The target is a bacterial head-tail adaptor protein: MAEPFIDPALFAEFNNVQIQIVRDGQGTDNGRGVKKPGAPVVVLELQGAQEWELSESDTQGLTGEEIRLMKKVRMNAYYPELTEKMTAIVDGVEHNIVLAGHDGSKSCSLLTLRRVKG

The starting nanobody, numbered sequentially along its chain, is: QVQLVESGGGLVQPGGSLRLSCAASGFTRRFGAFGWFRQDPGKEREFVAALSLLFGTTAYADSVKGRFTISRDNAKNTLYLQMNNPKPEDTAVYYCARSETVNPRRNAGDYEYWGQGTQVTVSS

Predicted structure:
């Protein structure tokens, strides 16, 4: 019996998440060399980004508790401007961006995220 | 340790004003939502107002719209409830709450962190 084929488009539809990417806005210098960040800026919002399978390399060296905080998200395109200094909000919940990566052909961004606790 | 501490409660005359404060400390998350709830003895907590820490959007209970304003000091991790034109039915213990999610929520069960409460009494 051949293995059942699962249409990747149908699989992707089941794993849809809402995501916003946020950076600090341009801050002001307080005159003492300490820069305060400005109000947060949503630089990207997608309604249909896809939760993606974590690889073994994504979880290497992590405890089970740490892995439960991890999430990988496939974007609808390649966004080279996204950085690990930014914040991801996935279905309303704050995550650190551990890796702002991409697929091999740079057709889409692949974000490895860790949920912020507390 | 995370902490929410309300202050500014007390006795106020009808038609006056009072400003409640909620000092937040120890939170690792930068984003989420704040809420104000209130409670009479023997009753469930009632939603008053909420503010998204990301979008800046607000929600208000119909009973307080136009009279109360929720706001936040961007430089301090402090939430405010400005109570203008209070009525005797606004008498209650007021609680500050914080949610992990960024949308302003009306249900008390959606909030993970709570303060100790501050009493507001509107004379009749």
């Amino acid at each position: 019996m051949a293995e059942p084929f699962i249409d990747p488009a149908l699989f992707a539809e089941f794993n849809n998440v809402q995501i916003q990417i946020v950076r600090d806005g341009q801050g002001t210098d307080n005159g003492r060399g300490v820069k305060k960040p400005g109000a947060p800026v949503v630089v990207l919002e997608l309604q249909g980004a896809q939760e993606w399978e974590l690889s073994e390399s994504d979880t290497q060296g992590l405890t089970g508790e740490e892995i439960r905080l991890m999430k990988k998200v496939r974007m609808n395109a390649y966004y080279p401007e996204l950085t690990e200094k930014m914040t991801a909000i996935v279905d309303g919940v704050e995550h650190n961006i551990v890796l702002a990566g991409h697929d091999g052909s740079k057709s889409c961004s692949l974000l490895t995220l860790r949920r912020v606790k507390g | 340790q995370v902490q929410l501490v309300e202050s500014g409660g007390g006795l106020v005359q009808p038609g006056g004003s009072l400003r409640l404060s909620c000092a937040a400390s120890g939170f690792t998350r930068r984003f989420g939502a704040f809420g104000w709830f209130r409670q009479d003895p023997g009753k469930e907590r009632e939603f008053v107002a909420a503010l998204s820490l990301l979008f800046g959007t607000t929600a208000y209970a119909d009973s307080v719209k136009g009279r109360f304003t929720i706001s936040r000091d961007n430089a301090k991790n402090t939430l405010y409830l400005q109570m203008n034109n209070p009525k005797p039915e606004d008498t209650a213990v007021y609680y500050c709450a914080r949610s992990e999610t960024v949308n302003p929520r009306r249900n008390a069960g959606d909030y993970e962190y709570w303060g100790q409460g501050t009493q507001v009494t509107v004379s009749s």

All structures and outcomes here are computed predictions, untested by experiment.

Trial 1. What do Thr28→Ile, Leu54→Asn and Tyr113→Asn do to the starting nanobody, the first template? Thr28 (CDR1) contacts target Val116 and Gly118, Leu54 (CDR2) rests on target Val22, and Tyr113 (CDR3) grazes Gly118.

Result: The variant greatly underperforms in silico, with no reliable binding geometry, and the template stays. Polar asparagine may suit Val22 poorly, though no substitution is tested alone.

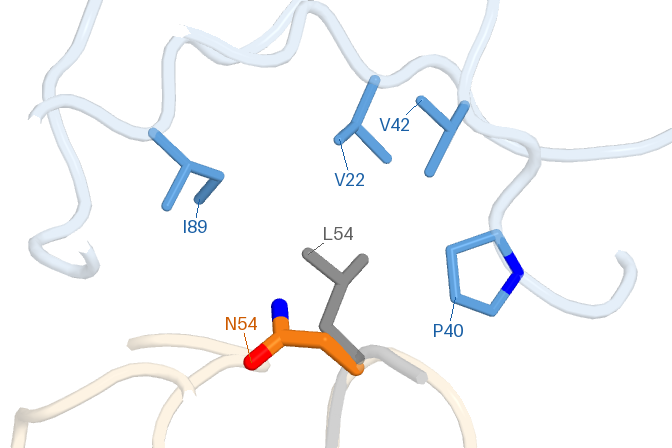
Leu54→Asn near target Val22 and Pro40, with the old side chain gray, the new one orange and target residues blue. Only one of the repeated predictions is pictured each time, with dashes for its possible hydrogen bonds; the text goes by what most predictions agree on, which may be fewer bonds.

Trial 2. How do Thr101→Asn and Val102→Ile fare in CDR3? Thr101 brushes target Gly92 and Val93, while Val102 lies against target Ile89 and Gly92, sharing a backbone hydrogen bond with the latter.

Result: The pair is predicted to strengthen binding and becomes the template. Asn101 packs against Gly92 and hydrogen-bonds to the target's Asp91 backbone, while Ile102 keeps valine's contacts. The added bond or isoleucine's extra bulk could explain the gain.

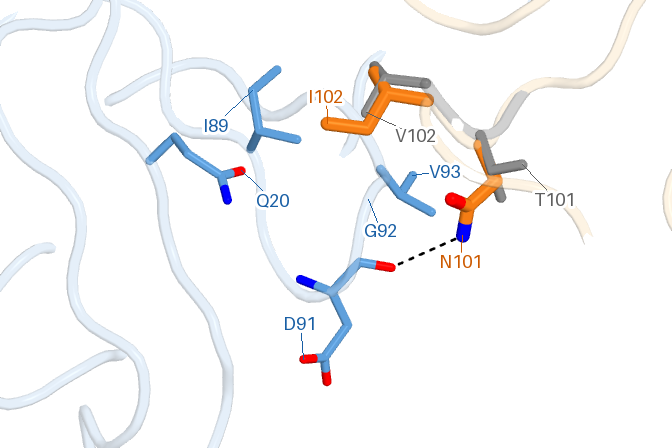
Thr101→Asn and Val102→Ile beside target Ile89, Asp91 and Gly92.

Trial 3. What follows from Phe31→Asp and Phe55→Tyr? Phe31 (CDR1) nestles among target Val22, Pro40, Thr87, Ile89 and Glu94, its backbone hydrogen-bonding to Glu94. Phe55 (CDR2) skims target Gln20 and Val42.

Result: Predicted binding weakens sharply, no dependable pose emerges, and the template stands. Aspartate probably fits badly in a largely nonpolar patch bordered by acidic Glu94.

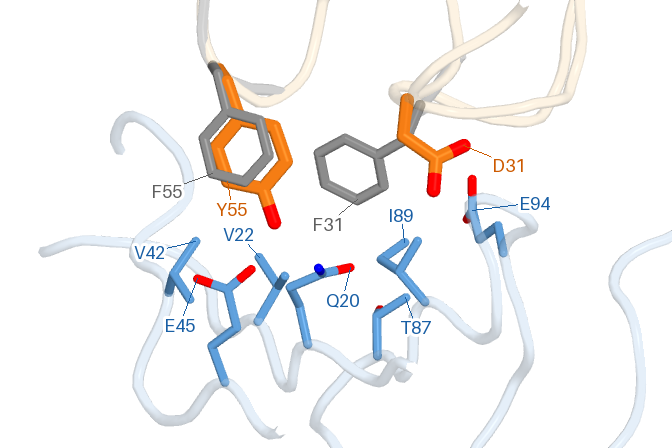
Phe31→Asp and Phe55→Tyr near target Gln20, Val22, Ile89 and Glu94.

Trial 4. What about Leu54→Tyr, Ile102→Val and Tyr113→Pro? Leu54 covers target Val22 and Val42, Ile102 meets target Ile89 and Gly92, and Tyr113 lightly touches target Gly118.

Result: These are predicted to destabilize the complex severely, leaving its geometry uncertain, and are dropped. Valine has already served at 102, so tyrosine's bulk or proline's backbone constraint is more suspect.

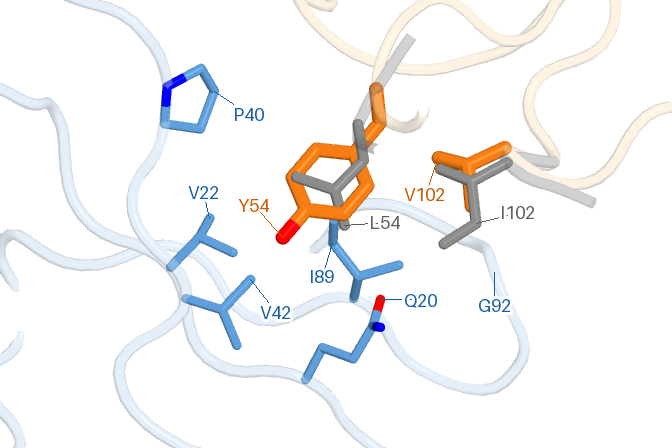
Leu54→Tyr and Ile102→Val near target Val22, Val42 and Ile89.

Trial 5. How does Leu54→Tyr fare alongside Thr28→Leu? Leu54 sits on target Val22 and Val42, and Thr28 hydrogen-bonds to the target backbone at Lys117 and Gly118.

Result: The pair falls far below the template in silico, cannot be placed reliably and is discarded. Tyrosine may crowd the valines, or threonine's hydroxyl may be missed.

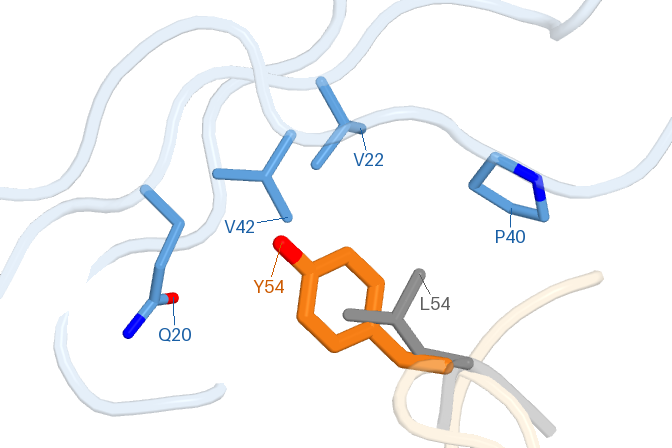
Leu54→Tyr beside target Val22 and Val42.

Trial 6. What happens with Arg29→Phe, Arg30→Asp and Asn101→Asp? In CDR1, Arg29 contacts target Val116 and Gly118 near the like-charged target Arg115, while Arg30 forms a salt bridge with target Asp24. Asn101 bonds to the target's Asp91 backbone.

Result: Binding is predicted to weaken greatly, with no trustworthy pose, so the template remains. Both new aspartates would face acidic target residues, making repulsion plausible.

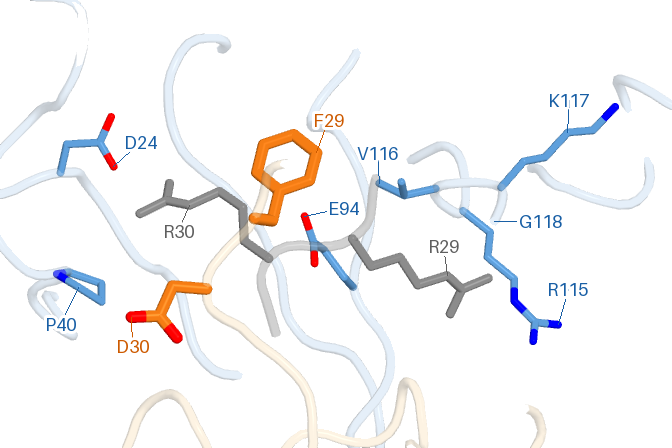
Arg29→Phe and Arg30→Asp near target Asp24, Arg115 and Val116.

Trial 7. What is the effect of Arg29→Ser, Phe31→Tyr and Phe55→Asn? Arg29 lies near target Arg115, touching Val116 and Gly118. Phe31 fills the target's Val22–Ile89 patch, and Phe55 is at the interface's edge.

Result: This variant outperforms the template in silico and replaces it. Ser29 hydrogen-bonds to the target's Gly118 backbone, Tyr31 keeps phenylalanine's contacts, and Asn55 has no lasting partner. The pose shifts: binder Phe27 reaches Gly118, binder Glu100 forms a salt bridge with target Lys117, and Leu54 leaves target Val42. Removing a positive charge near Arg115 may contribute.

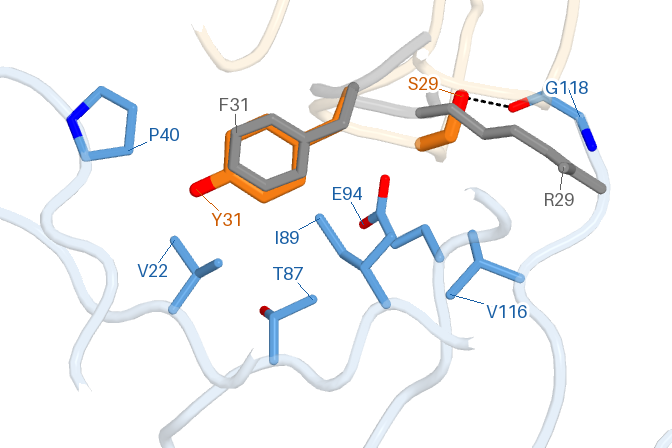
Arg29→Ser and Phe31→Tyr beside target Val22, Ile89, Val116 and Gly118.

Trial 8. How do Arg30→Ala, Glu100→Phe and Asn101→Val compare? Arg30 pairs with target Asp24, Glu100 (CDR3) with target Arg115 and Lys117, and Asn101 with the target's Asp91 backbone.

Result: They underperform badly in silico, give no credible pose and are not kept. Nonpolar side chains cannot make those salt bridges or that hydrogen bond, which likely explains the loss.

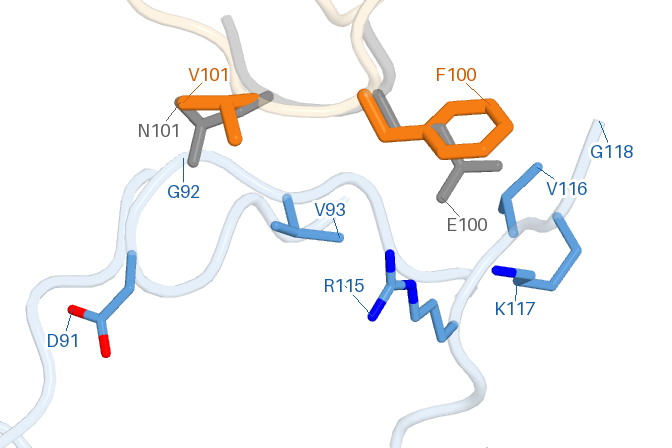
Glu100→Phe and Asn101→Val near target Asp91, Arg115 and Lys117.

Trial 9. What comes of Phe27→Pro, Arg30→Phe and Asn101→Arg? Phe27 (CDR1) leans on target Gly118, Arg30 pairs with target Asp24, and Asn101 contacts target Asp91 and Gly92.

Result: The complex is predicted to be strongly destabilized, its arrangement unresolved, and the template holds. Losing the Asp24 salt bridge may matter, as may proline distorting CDR1.

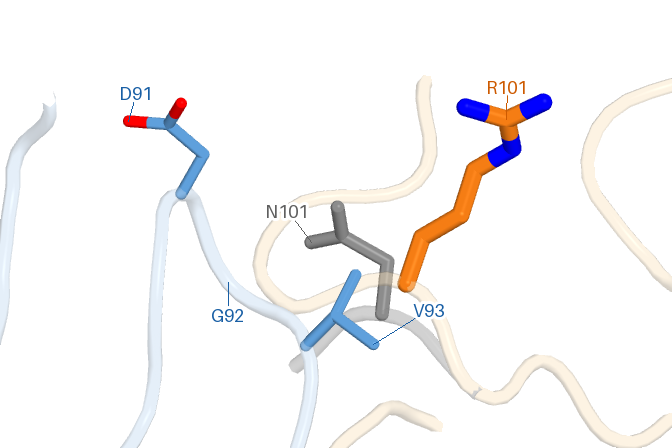
Asn101→Arg near target Asp91, Gly92 and Val93.

Trial 10. What do Tyr31→Lys, Asn101→Asp and Tyr113→Phe bring? Tyr31 occupies the target's Val22–Ile89 patch, while Asn101 and Tyr113 hydrogen-bond to the target backbone at Asp91 and Gly118 respectively.

Result: Predicted binding is much weaker, without a settled pose, and all three are rejected. Lysine would bring charge into the nonpolar patch, and the other two remove side-chain hydrogen-bond donors.

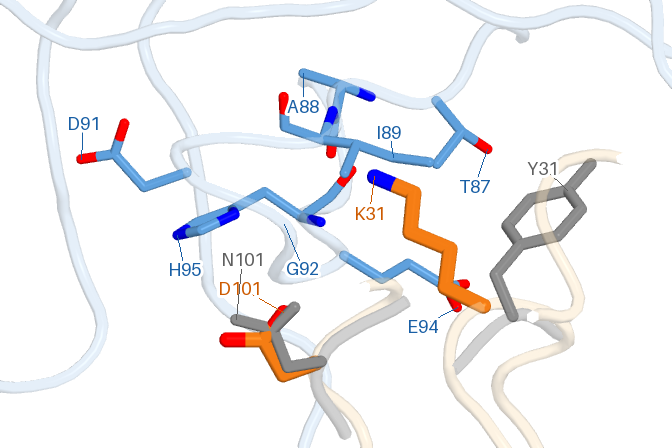
Tyr31→Lys and Asn101→Asp near target Ile89, Asp91 and Glu94.

Trial 11. How does the nanobody respond to Phe27→Ile and Leu54→Thr? Phe27 touches target Gly118, and Leu54 now rests on target Val22 and Pro40.

Result: It underperforms by a wide margin in silico, with no reliable pose, so the template stays. These smaller, beta-branched side chains may not reach the same surfaces.

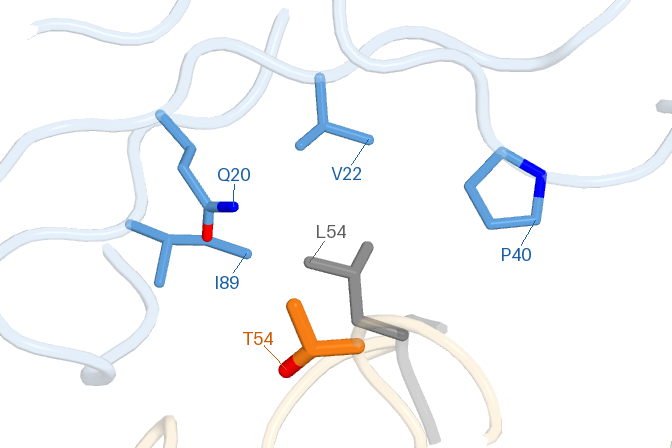
Leu54→Thr near target Val22 and Pro40.

Trial 12. What about Tyr31→His, Glu100→Leu and Ile102→Ser? Tyr31 and Ile102 both press on target Ile89, while Glu100 pairs with target Arg115 and Lys117.

Result: The set is predicted to weaken binding drastically, leaves the pose in doubt and is abandoned. It probably sacrifices both nonpolar packing and charge pairing.

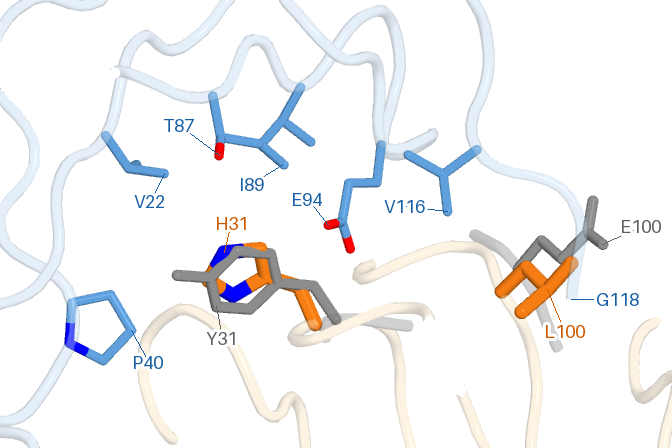
Tyr31→His and Glu100→Leu near target Ile89, Glu94 and Val116.

Trial 13. Where do Tyr31→Glu and Glu100→Thr lead? Tyr31 packs in the patch beside target Glu94, and Glu100 bridges target Arg115 and Lys117.

Result: A large destabilization is predicted, with no dependable geometry, and the template is retained. Glu31 may repel Glu94, while neutral threonine cannot form salt bridges.

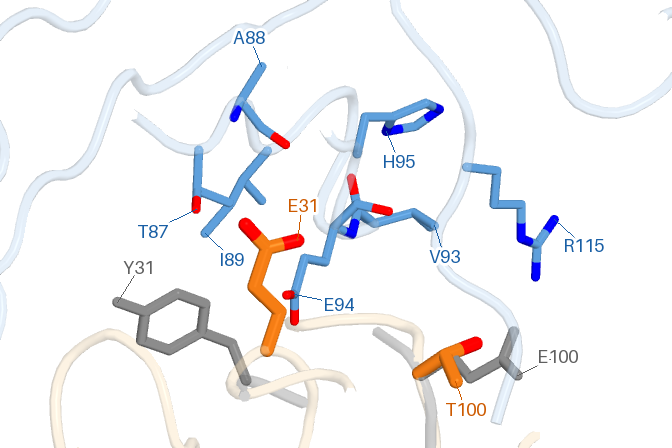
Tyr31→Glu and Glu100→Thr near target Ile89, Glu94 and Arg115.

Trial 14. What happens with Ser29→Asn, Tyr31→Phe and Ile102→Val? Ser29 touches target Val116 and hydrogen-bonds to target Gly118, while Tyr31 and Ile102 flank target Ile89.

Result: The variant roughly matches the template in silico and is not adopted. Phe31 and Val102 preserve their predecessors' contacts, suggesting they are workable alternatives. Asn29 packs against Val116 and Gly118, but the Gly118 hydrogen bonds from binder positions 28 and 29 disappear.

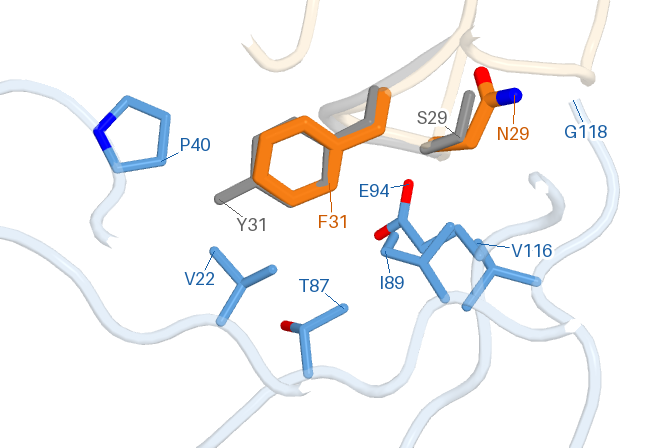
Ser29→Asn and Tyr31→Phe beside target Val22, Ile89, Val116 and Gly118.

Trial 15. How do Tyr31→Phe, Phe34→Met and Gly109→Ser fare? Tyr31 sits in the target's Val22–Ile89 patch, whereas Phe34 (CDR1) and Gly109 (CDR3) have no consistent target contact.

Result: Together they are predicted to stabilize the complex, giving a new template. Phe31 keeps the same partners, Met34 and Ser109 stay off the interface, and binder Glu100 loses its packing against target Lys117. The contacts do not explain the gain.

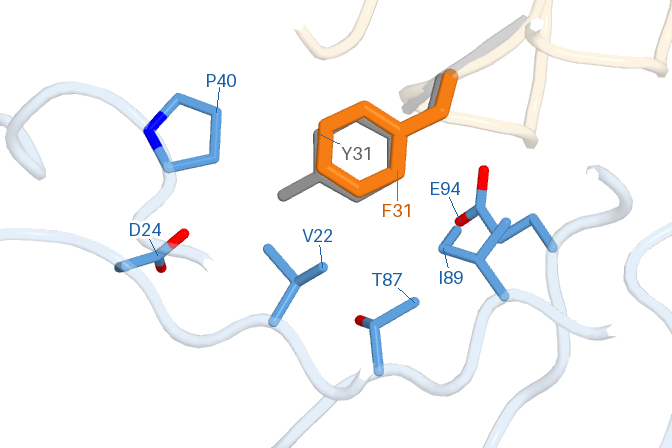
Tyr31→Phe among target Val22, Pro40, Thr87, Ile89 and Glu94.

Trial 16. What follows from Arg30→Gly and Ile102→Leu? Arg30 pairs with target Asp24, and Ile102 fits against target Ile89 and Gly92.

Result: Far weaker binding is predicted, with no credible pose, and the template stands. Glycine forfeits the salt bridge and may loosen CDR1, so leucine's share of the loss is unclear.

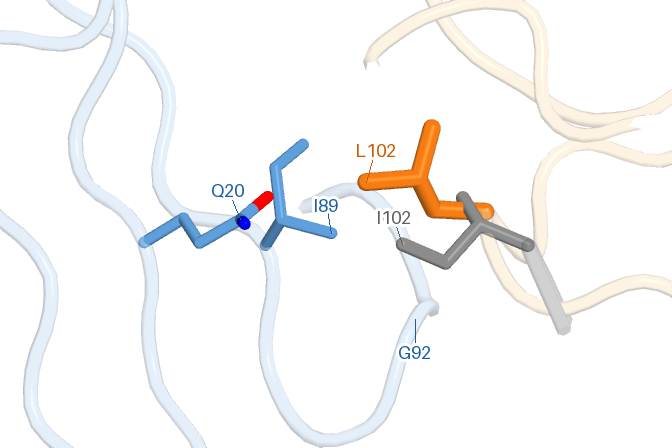
Ile102→Leu beside target Ile89 and Gly92.

Trial 17. What do Phe27→Met, Ser29→Asn and Tyr113→Gly do? All three existing residues contact target Gly118, Phe27 by packing and the others through hydrogen bonds.

Result: The variant underperforms in silico and is set aside. Met27 and Gly113 make no lasting contact, and Asn29 only packs against target Val116 and Gly118. Binder Thr28 trades its contacts with those two for a hydrogen bond to the target's Lys117 backbone. A looser hold on the target's C-terminal end is the likely cause.

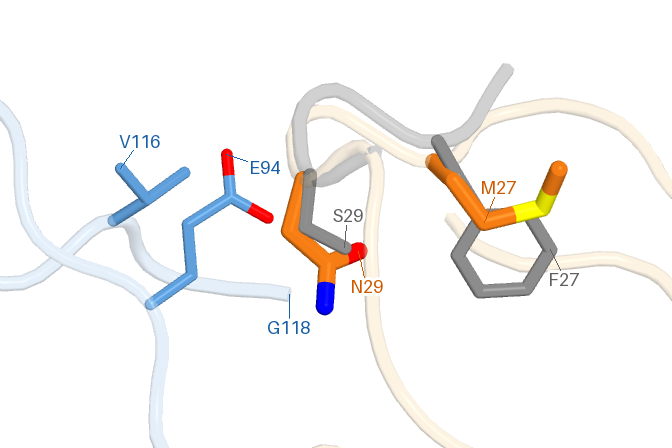
Phe27→Met and Ser29→Asn near target Val116 and Gly118.

Trial 18. What about Thr57→Ser in CDR2 and Asn107→Gly in CDR3? Neither existing residue consistently touches the target.

Result: Predicted binding is essentially unchanged, and the template stays. The replacements also lie off the interface, which probably explains their neutrality.

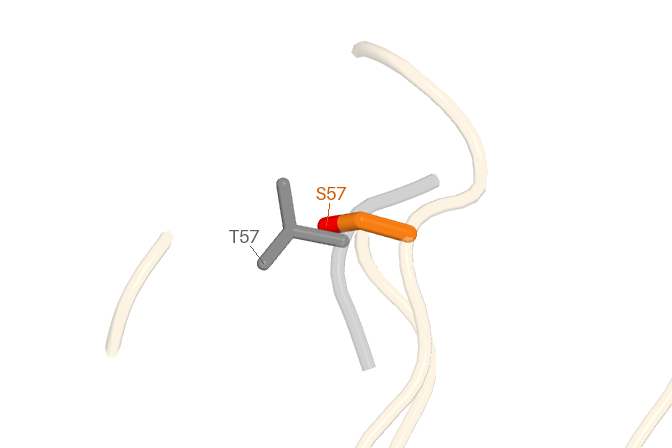
Thr57→Ser, with no target residue close enough to draw.

The best design comes from trial 15 and far outperforms the start in silico, with a confidently modelled interface. It carries Arg29→Ser, Phe34→Met, Phe55→Asn, Thr101→Asn, Val102→Ile and Gly109→Ser: QVQLVESGGGLVQPGGSLRLSCAASGFTSRFGAMGWFRQDPGKEREFVAALSLLNGTTAYADSVKGRFTISRDNAKNTLYLQMNNPKPEDTAVYYCARSENINPRRNASDYEYWGQGTQVTVSS

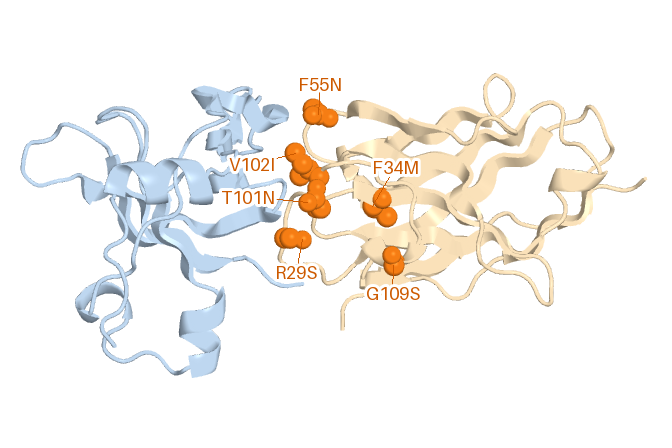
The final complex, with the target pale blue, the binder pale orange and side chains differing from the start as orange spheres.

The predictions favor a nonpolar core: phenylalanine or tyrosine at binder position 31, leucine at 54, and isoleucine or valine at 102, together covering target Val22, Pro40 and Ile89. Around it they favor complementary charges, with binder Arg30 facing target Asp24 and binder Glu100 facing target Arg115 and Lys117. Binder Asn101 supplies a hydrogen bond to the target's Asp91 backbone, while binder Phe27, Thr28, a small polar Ser29 and Tyr113 hold the target's end at Gly118.

Because substitutions always come in groups, each preference is an inference. The predictions argue against charge at binder positions 31 and 101, replacing Leu54, removing the salt bridges at 30 or 100, and stripping away several Gly118 contacts at once.